# Nanobody mutations against FlgN

The target is flagellar protein FlgN from Planococcaceae, possibly a single domain of it: MSEQGTTMLHYMSELLDVAQKKQQAIVNREVTELDLLNKQEITLLKQLSQFERQSLTEVSEDVGSELVRYQLALREQLKVNEELLRDALQFTQHMLSQLTEQNDSPGYQPRQAQVQSRPMAFDHKA

The starting nanobody, numbered sequentially along its chain: QVQLQESGGGLVQAGGSLRLSCAASGNTLGILSSGWYRQAPGKEREFVAAIFVLGETDYADSVKGRFTISRDNAKNTVYLQMNSLKPEDTAVYYCASLLGAYWGQGTQVTVSS

Predicted complex (target, then binder):
Amino acid sequence: MSEQGTTMLHYMSELLDVAQKKQQAIVNREVTELDLLNKQEITLLKQLSQFERQSLTEVSEDVGSELVRYQLALREQLKVNEELLRDALQFTQHMLSQLTEQNDSPGYQPRQAQVQSRPMAFDHKA
Amino acid sequence: QVQLQESGGGLVQAGGSLRLSCAASGNTLGILSSGWYRQAPGKEREFVAAIFVLGETDYADSVKGRFTISRDNAKNTVYLQMNSLKPEDTAVYYCASLLGAYWGQGTQVTVSS
């Protein structure tokens, strides 16, 4: 197995690990951890891009099939994470519209909404 | 198993245009780099264009300004738009993915004077 193939597999494994941790951070409403994980993800993607640009060398079919497996797993994990975030956003928007409606006054522009500190995991309380 | 299928080759007059497509089975063209290479009779295979994980592109000097690589992740397809074609562009064009782990069978592009 080439050093190049091993490095590519490492980056893909790290991206999947970060994506899995992001799911937990979303479910557990850990906003600071999610922000850190987003930064880690961006760093890994930049490193992967730089490595690919340096190394347009063929990898073996064995390495290629492992890269495919990681790519598919990563896509599925990112889809799950996107759906969790979309659900949390829709809930927050609904709650904000109810607070804004209660606080409206004639001739007054909407103010910044008052937001509960209960993001994605809110449906566990319902 | 990944399979890459090129299409869009053919015979064209110099100055003309062609658009090559590379479709992948198994949803495998999204994240990692994809590219186009070509091989003329009696010559070594040469790099033409690549698109990388963040969408950055790179081109061989001989095709810059005339060829454009692009990707449609929803269709799992990579494209090569070839404009202002020259007889020197005559070659079999190959799609490659995953750092060259997978190659297509190639499509013939012939540019006549």

Every structure and binding outcome here comes from prediction rather than experiment.

## Step 1: L29G/G30A

In the binder's CDR1, Leu29 grazes the target's Gln71 and Arg75, and Gly30 grazes Arg75. Modeled together, L29G/G30A appears to impair binding, so the starting design remains the incumbent, the best so far. The variant has no reliable pose. Such faint contacts explain little, but both mutations change backbone freedom and may disturb the loop's shape.

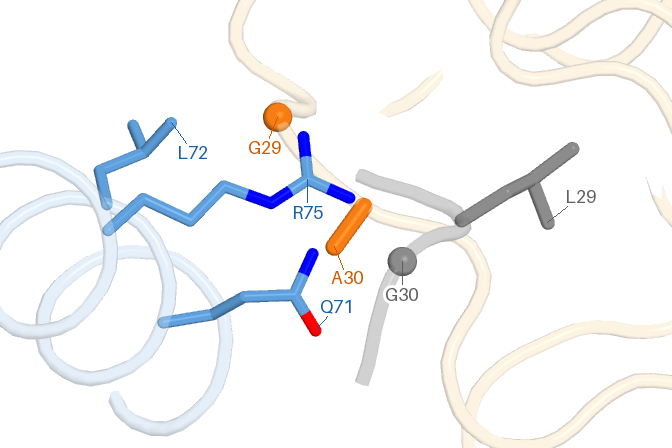
L29G/G30A overlaid on the earlier pose near target Gln71 and Arg75, with old side chains gray, new ones orange and target residues blue. The close-ups each come from a single predicted structure, whose polar contacts are dashed; the text follows the consensus of the predictions, so the two can differ.

## Step 2: L99I/Y102H

In CDR3, Leu99 packs against target Met8, Glu52 and Val59, while Tyr102 rests on target Gly64 and Val68 and hydrogen-bonds to the Ser65 backbone. The L99I/Y102H variant is predicted to associate less readily than the incumbent. Its placement is uncertain. Isoleucine branches closer to the backbone and histidine has less reach than tyrosine; either could spoil the fit.

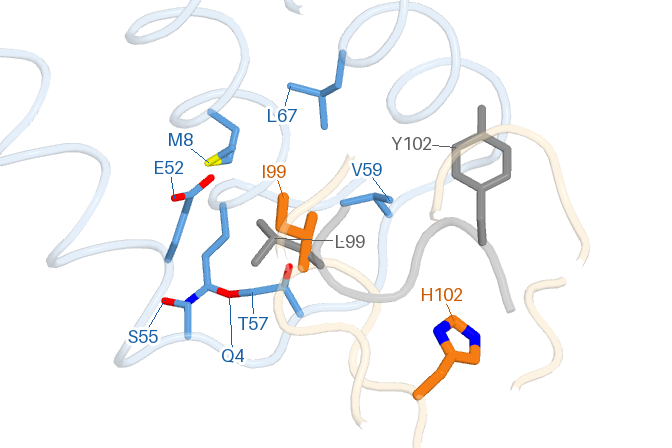
L99I/Y102H with target Met8, Glu52 and Val59.

## Step 3: N27D/I31S/V53H

The binder's Asn27 packs on target Arg75, with a backbone hydrogen bond, and Ile31 lies against target Gln71 and Leu74. In CDR2, Val53 touches target Leu48 and Ser49 and makes a backbone hydrogen bond to Glu52. The N27D/I31S/V53H variant is computed to bind far less strongly. No dependable pose emerges. Making two hydrophobic side chains polar plausibly costs packing against the target's leucines.

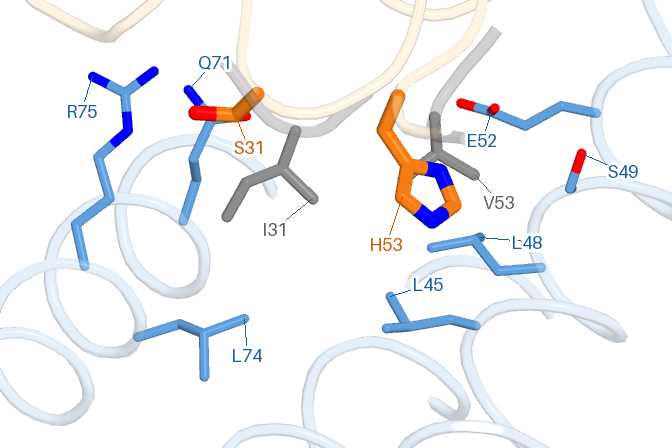
V53H and I31S overlaid on the earlier pose, with target Leu48, Ser49, Gln71 and Leu74.

## Step 4: F52N

The binder's Phe52, in CDR2, lies across target Glu52, Arg53 and Leu56. Introducing F52N is expected to lower binding. The variant cannot be placed with confidence. Even charged target residues offer nonpolar carbon along their side chains, and a small amide probably covers it less well than a ring.

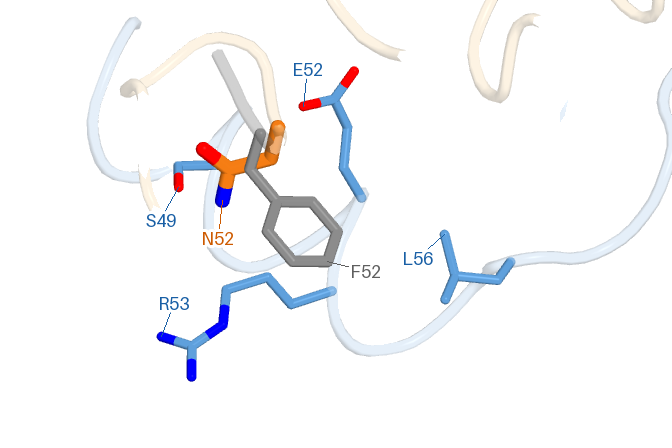
F52N overlaid on the earlier pose, with target Glu52, Arg53 and Leu56.

## Step 5: L29Q/F52W/L54H

Here the lightly engaged Leu29 and the Phe52 ring change along with Leu54, which packs on target Leu45, Lys46 and Ser49. As modeled, L29Q/F52W/L54H appears to weaken binding. The pose is unresolved. Tryptophan may be too bulky, or histidine a poor substitute against target Leu45, but their effects cannot be separated from that of L29Q.

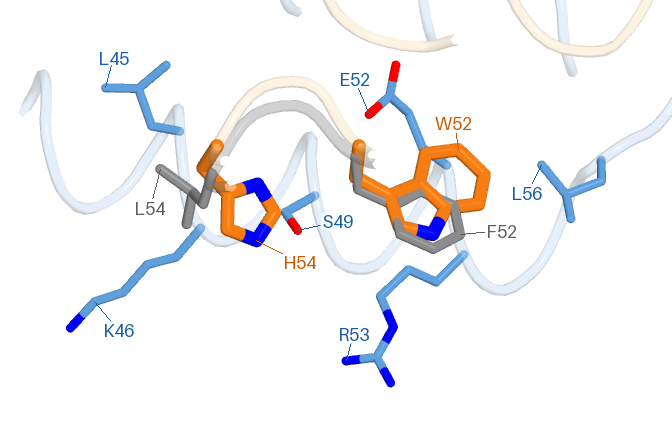
F52W and L54H overlaid on the earlier pose, with target Leu45, Lys46, Glu52 and Arg53.

## Step 6: I31V

I31V removes one carbon from the binder side chain that meets target Gln71 and Leu74. The variant is predicted to associate less readily than the incumbent. It has no trustworthy pose. Since this mutation stands alone, it suggests that hydrophobic character is not enough here and isoleucine's reach matters too.

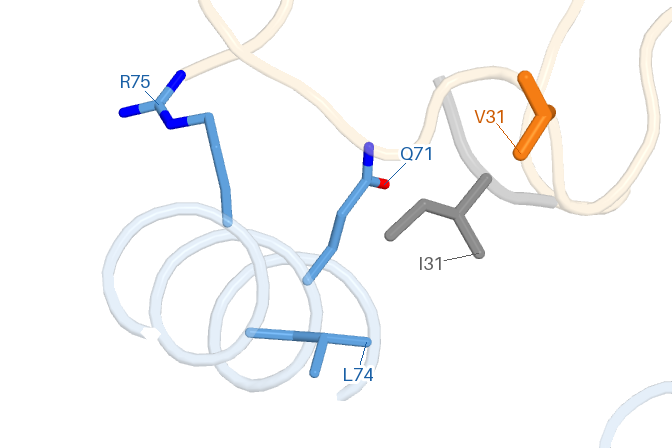
I31V beside target Gln71, Leu74 and Arg75.

## Step 7: T28I/F52Y/L99G

The binder's Thr28 touches target Val68 and makes a backbone hydrogen bond to Gln71. Phe52 covers target Glu52, Arg53 and Leu56, and Leu99 meets target Met8, Glu52 and Val59. The T28I/F52Y/L99G variant is predicted to bind more strongly and becomes the incumbent.

Ile28 keeps the backbone bond, Tyr52 still packs on target Glu52 and Arg53, and Gly99 only skims the surface. The binder's Asp58 gains a salt bridge to target Arg53, while Leu54 loses target Ser49. Shedding CDR3 bulk may let the binder settle differently, though no single mutation can take the credit.

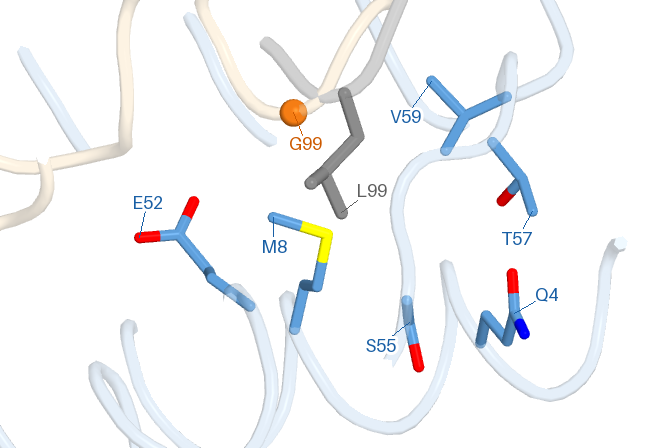
L99G with target Met8, Glu52, Thr57 and Val59.

## Step 8: S33D/L98F

In CDR1, Ser33 hydrogen-bonds to target Glu52 through both backbone and side chain. In CDR3, Leu98 brushes target Val59, Leu67, Val68 and Gln71. Introducing S33D/L98F is expected to reduce binding.

Phe98 packs on target Leu67, Val68 and Gln71, and other binder residues gain contacts. Asp33, however, keeps only the backbone bond and puts a negative charge beside target Glu52. Repulsion may outweigh the added packing, or the ring itself may be unwelcome.

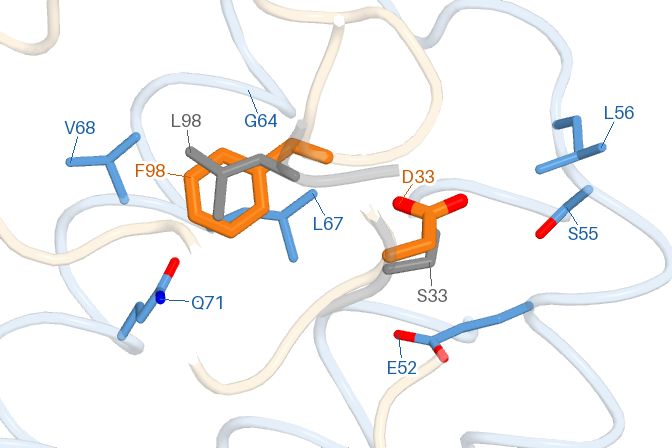
L98F and S33D with target Glu52, Leu67, Val68 and Gln71.

## Step 9: L29I/E56D/G99E

The binder's Leu29 grazes target Gln71, its CDR2 Glu56 hydrogen-bonds to target Ser49, and its Gly99 skims target Met8, Glu52, Thr57 and Val59. As modeled, L29I/E56D/G99E appears to impair binding.

Ile29 remains peripheral, and Asp56 keeps the hydrogen bond while adding a salt bridge to target Arg53. Glu99 packs on target Met8 and Glu52, bringing like charges together, a likely liability. The binder's Ile31 and Leu32 also lose packing on target Met12 and Leu48, respectively.

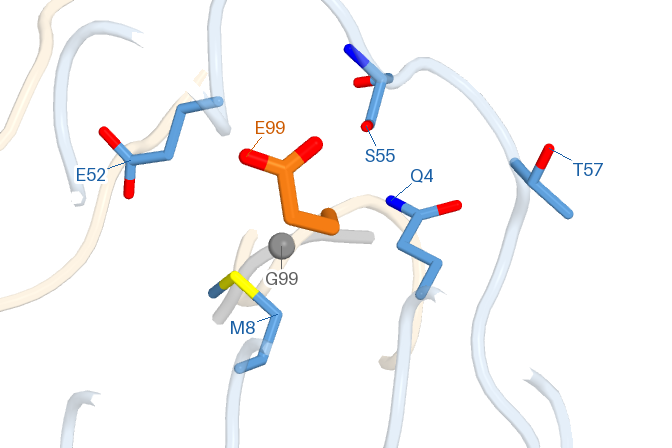
G99E near target Met8 and Glu52.

## Step 10: L29F/G30S/L32A

Leu29 and Gly30 only brush target Gln71, whereas their CDR1 neighbor Leu32 sits among target Met8, Met12, Leu48 and Leu67. The L29F/G30S/L32A variant is predicted to associate less readily than the incumbent. No convincing pose is found. Alanine would leave that hydrophobic patch poorly filled, making L32A the natural suspect, though it is not tested alone.

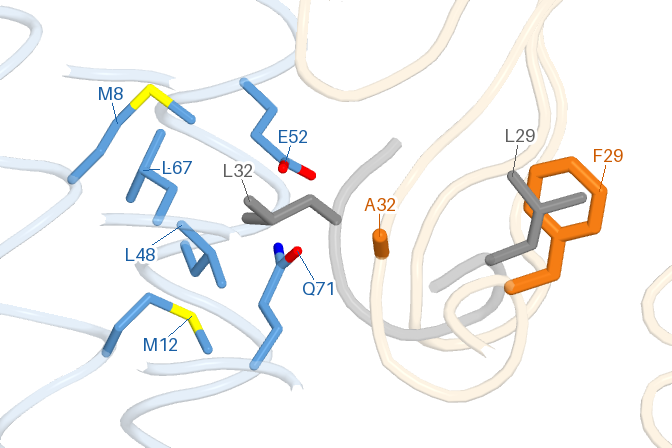
L32A and L29F with target Met8, Met12, Leu48, Leu67 and Gln71.

## Step 11: L98A

The binder's Leu98 makes only glancing contact with target Val59, Leu67, Val68 and Gln71. The L98A variant is computed to bind more strongly, and it is carried forward.

Ala98 hardly touches the target. Instead, the binder's Leu32 trades packing on target Met8 for Gln71, and Ala101 meets target Gly64. A smaller side chain may let its neighbors seat better, which also fits the predicted loss in the Phe98 variant.

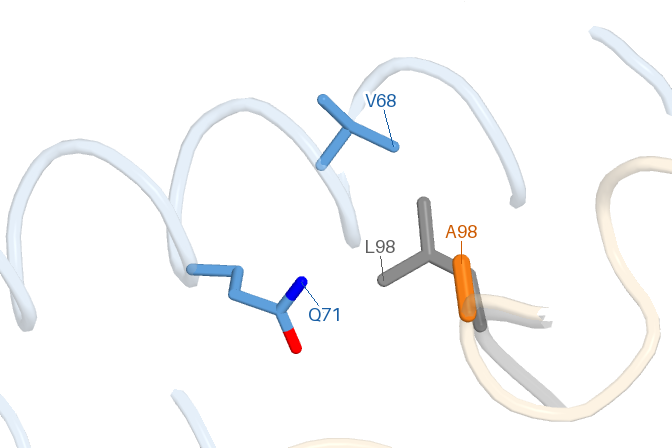
L98A near target Val68 and Gln71.

## Step 12: I28G/L29R/L32T

In the new incumbent, Ile28 packs on target Leu72 and Leu32 on target Met12, Leu48, Leu67 and Gln71. Both backbones hydrogen-bond to target Gln71, and Leu29's to target Arg75. Introducing I28G/L29R/L32T is expected to lower binding sharply. The model cannot settle on a pose. CDR1 probably loses too much hydrophobic surface, and Arg29 may be repelled by target Arg75.

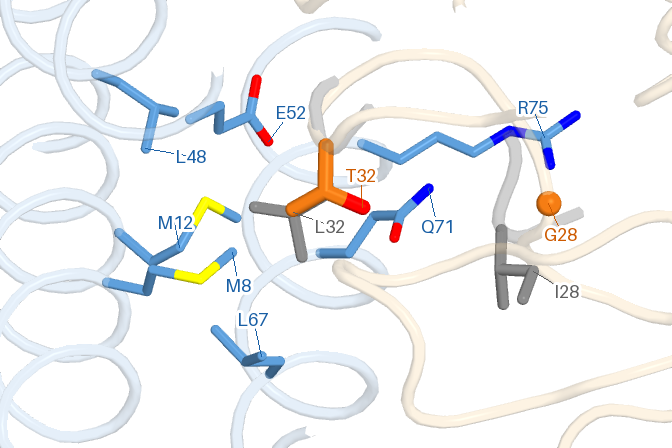
L32T and I28G with target Met12, Leu48, Leu67 and Gln71.

## Step 13: S33G/G99P/Y102M

The binder's Ser33 hydrogen-bonds to target Glu52, Gly99 lies lightly by target Glu52, Thr57 and Val59, and Tyr102 packs on target Val68. When modeled, S33G/G99P/Y102M appears to weaken binding.

Gly33 retains only the backbone bond, Pro99 makes faint contacts, and Met102 has no stable partner. Ile28 also loses its backbone bond to target Gln71. New packing elsewhere, including binder Val2 on target Leu72, seems not to compensate.

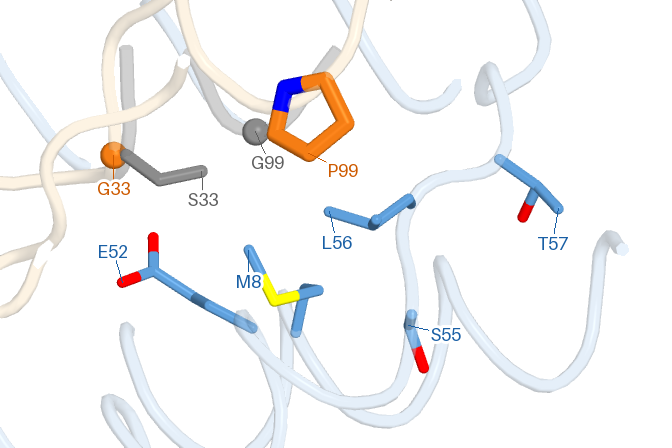
G99P and S33G with target Met8, Glu52 and Thr57.

## Step 14: G26Y/D58E/Y102W

The binder's Gly26 grazes target Leu72, Asp58 forms the salt bridge with target Arg53, and Tyr102 rests on target Val68. The G26Y/D58E/Y102W variant is predicted to associate far less readily than the incumbent. Its position on the target is unclear. All three mutations add size, so crowding is plausible but cannot be located.

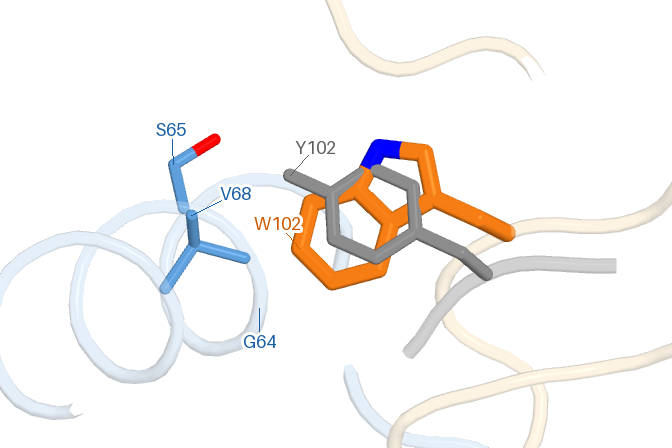
Y102W beside target Gly64, Ser65 and Val68.

## Step 15: S34T/G100Q

The binder's Ser34 has no lasting target contact, and Gly100 in CDR3 brushes target Glu58 and Val59. The S34T/G100Q variant is predicted to bind more strongly and replaces the incumbent.

Gln100 packs on target Glu58, offering a polar side chain without a competing charge. Ile31 gains a backbone bond to target Gln71, while Ala101 loses target Gly64. Thr34 still has no steady partner but may help shape CDR1, so either mutation could be responsible.

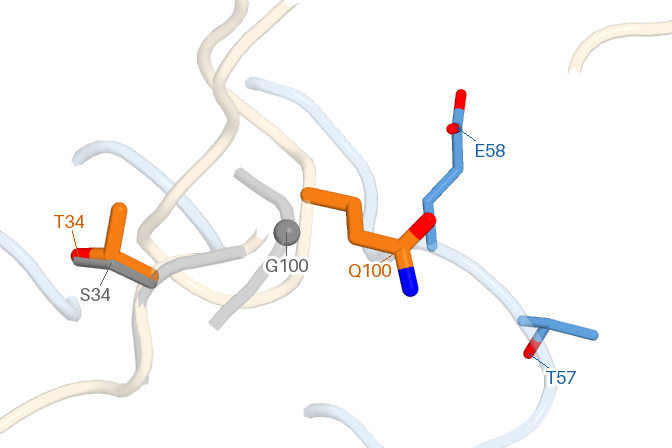
G100Q and S34T with target Thr57 and Glu58.

## Step 16: I28V/Y52T/D58L

The binder's Ile28 packs on target Val68 and Leu72, with its backbone bonded to Gln71. Tyr52 covers target Glu52 and Arg53, and Asp58 pairs with that arginine. Introducing I28V/Y52T/D58L is expected to lower binding greatly.

Val28 keeps only the backbone bond. Thr52 packs on target Ser49 and Glu52 and hydrogen-bonds to the serine, while Leu58 replaces the salt bridge with simple packing. Despite new contacts elsewhere, Ile31 and Leu32 lose their backbone bonds to target Gln71, and Ser33 its side-chain bond to target Glu52. The polar network seems to loosen well beyond the mutated sites.

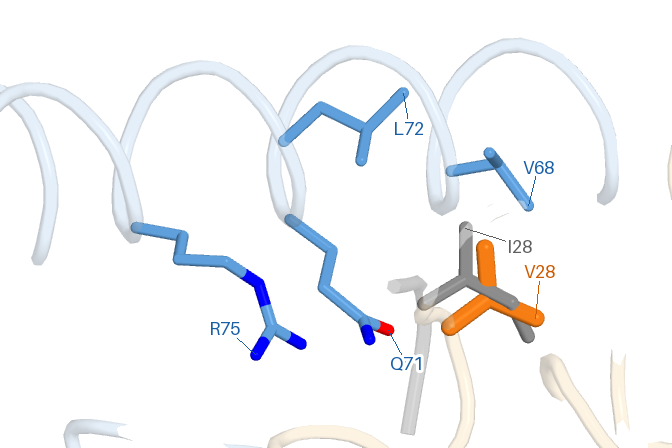
I28V with target Val68, Gln71 and Leu72.

## Step 17: L29G

The binder's Leu29 engages target Arg75 through a backbone hydrogen bond. Modeled alone, L29G appears to impair binding, and the incumbent stays.

Gly29 keeps that bond and Val53 gains packing on target Ser49, but Ile31 loses its backbone bond to target Gln71. Leucine may therefore help hold CDR1 in shape, something its own target contacts would not reveal.

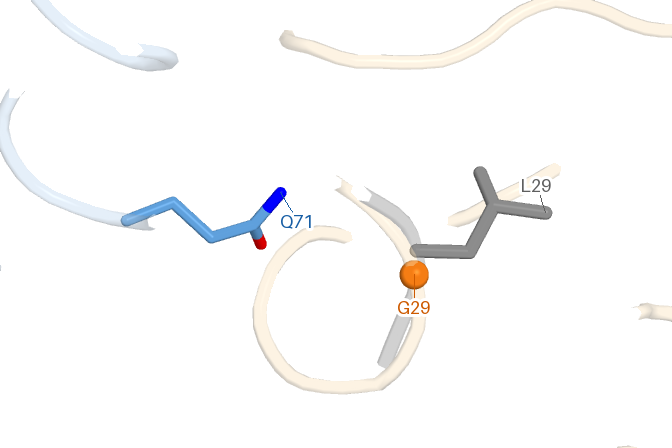
L29G near target Gln71.

## The resulting design

The best design, from step 15, carries T28I/S34T/F52Y/L98A/L99G/G100Q: QVQLQESGGGLVQAGGSLRLSCAASGNILGILSTGWYRQAPGKEREFVAAIYVLGETDYADSVKGRFTISRDNAKNTVYLQMNSLKPEDTAVYYCASAGQAYWGQGTQVTVSS

It is predicted to bind far better than the starting nanobody, with moderate confidence in the modeled interface.

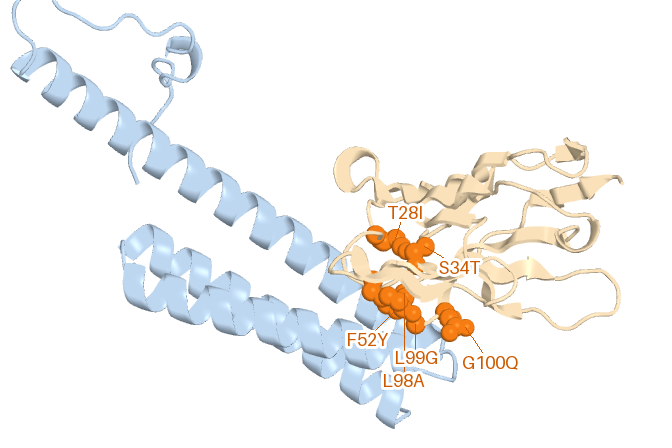
The whole final complex, with the target pale blue, the binder pale orange and side chains that differ from the start as orange spheres.

## What FlgN wants from a binder

The predictions favor a well-shaped, hydrophobic CDR1 against the target's helices. Ile28 covers target Val68 and Leu72, Ile31 meets target Met12, Gln71 and Leu74, and Leu32 meets target Met12, Leu67 and Gln71. All three backbones hydrogen-bond to target Gln71, and those of Asn27 and Leu29 to target Arg75. Ser33 supplies a small, neutral donor for target Glu52.

In CDR2, they favor phenylalanine or tyrosine at binder position 52, over target Glu52 and Arg53. Val53 and Leu54 provide nonpolar cover for target Leu45, while Glu56 hydrogen-bonds to target Ser49 and Asp58 pairs with target Arg53.

In CDR3, they favor small residues at 98 and 99, where the Gly99 backbone hydrogen-bonds to that of target Val59. Gln100 lies on target Glu58, and Tyr102 on target Gly64 and Val68.

The changes the predictions disfavor are acidic side chains facing target Glu52, smaller residues at binder positions 29, 31 and 32, and loss of the ring at 52. The firmest evidence comes from the single mutations F52N, I31V, L98A and L29G; the other preferences are inferred from modeled contacts and mutations made together.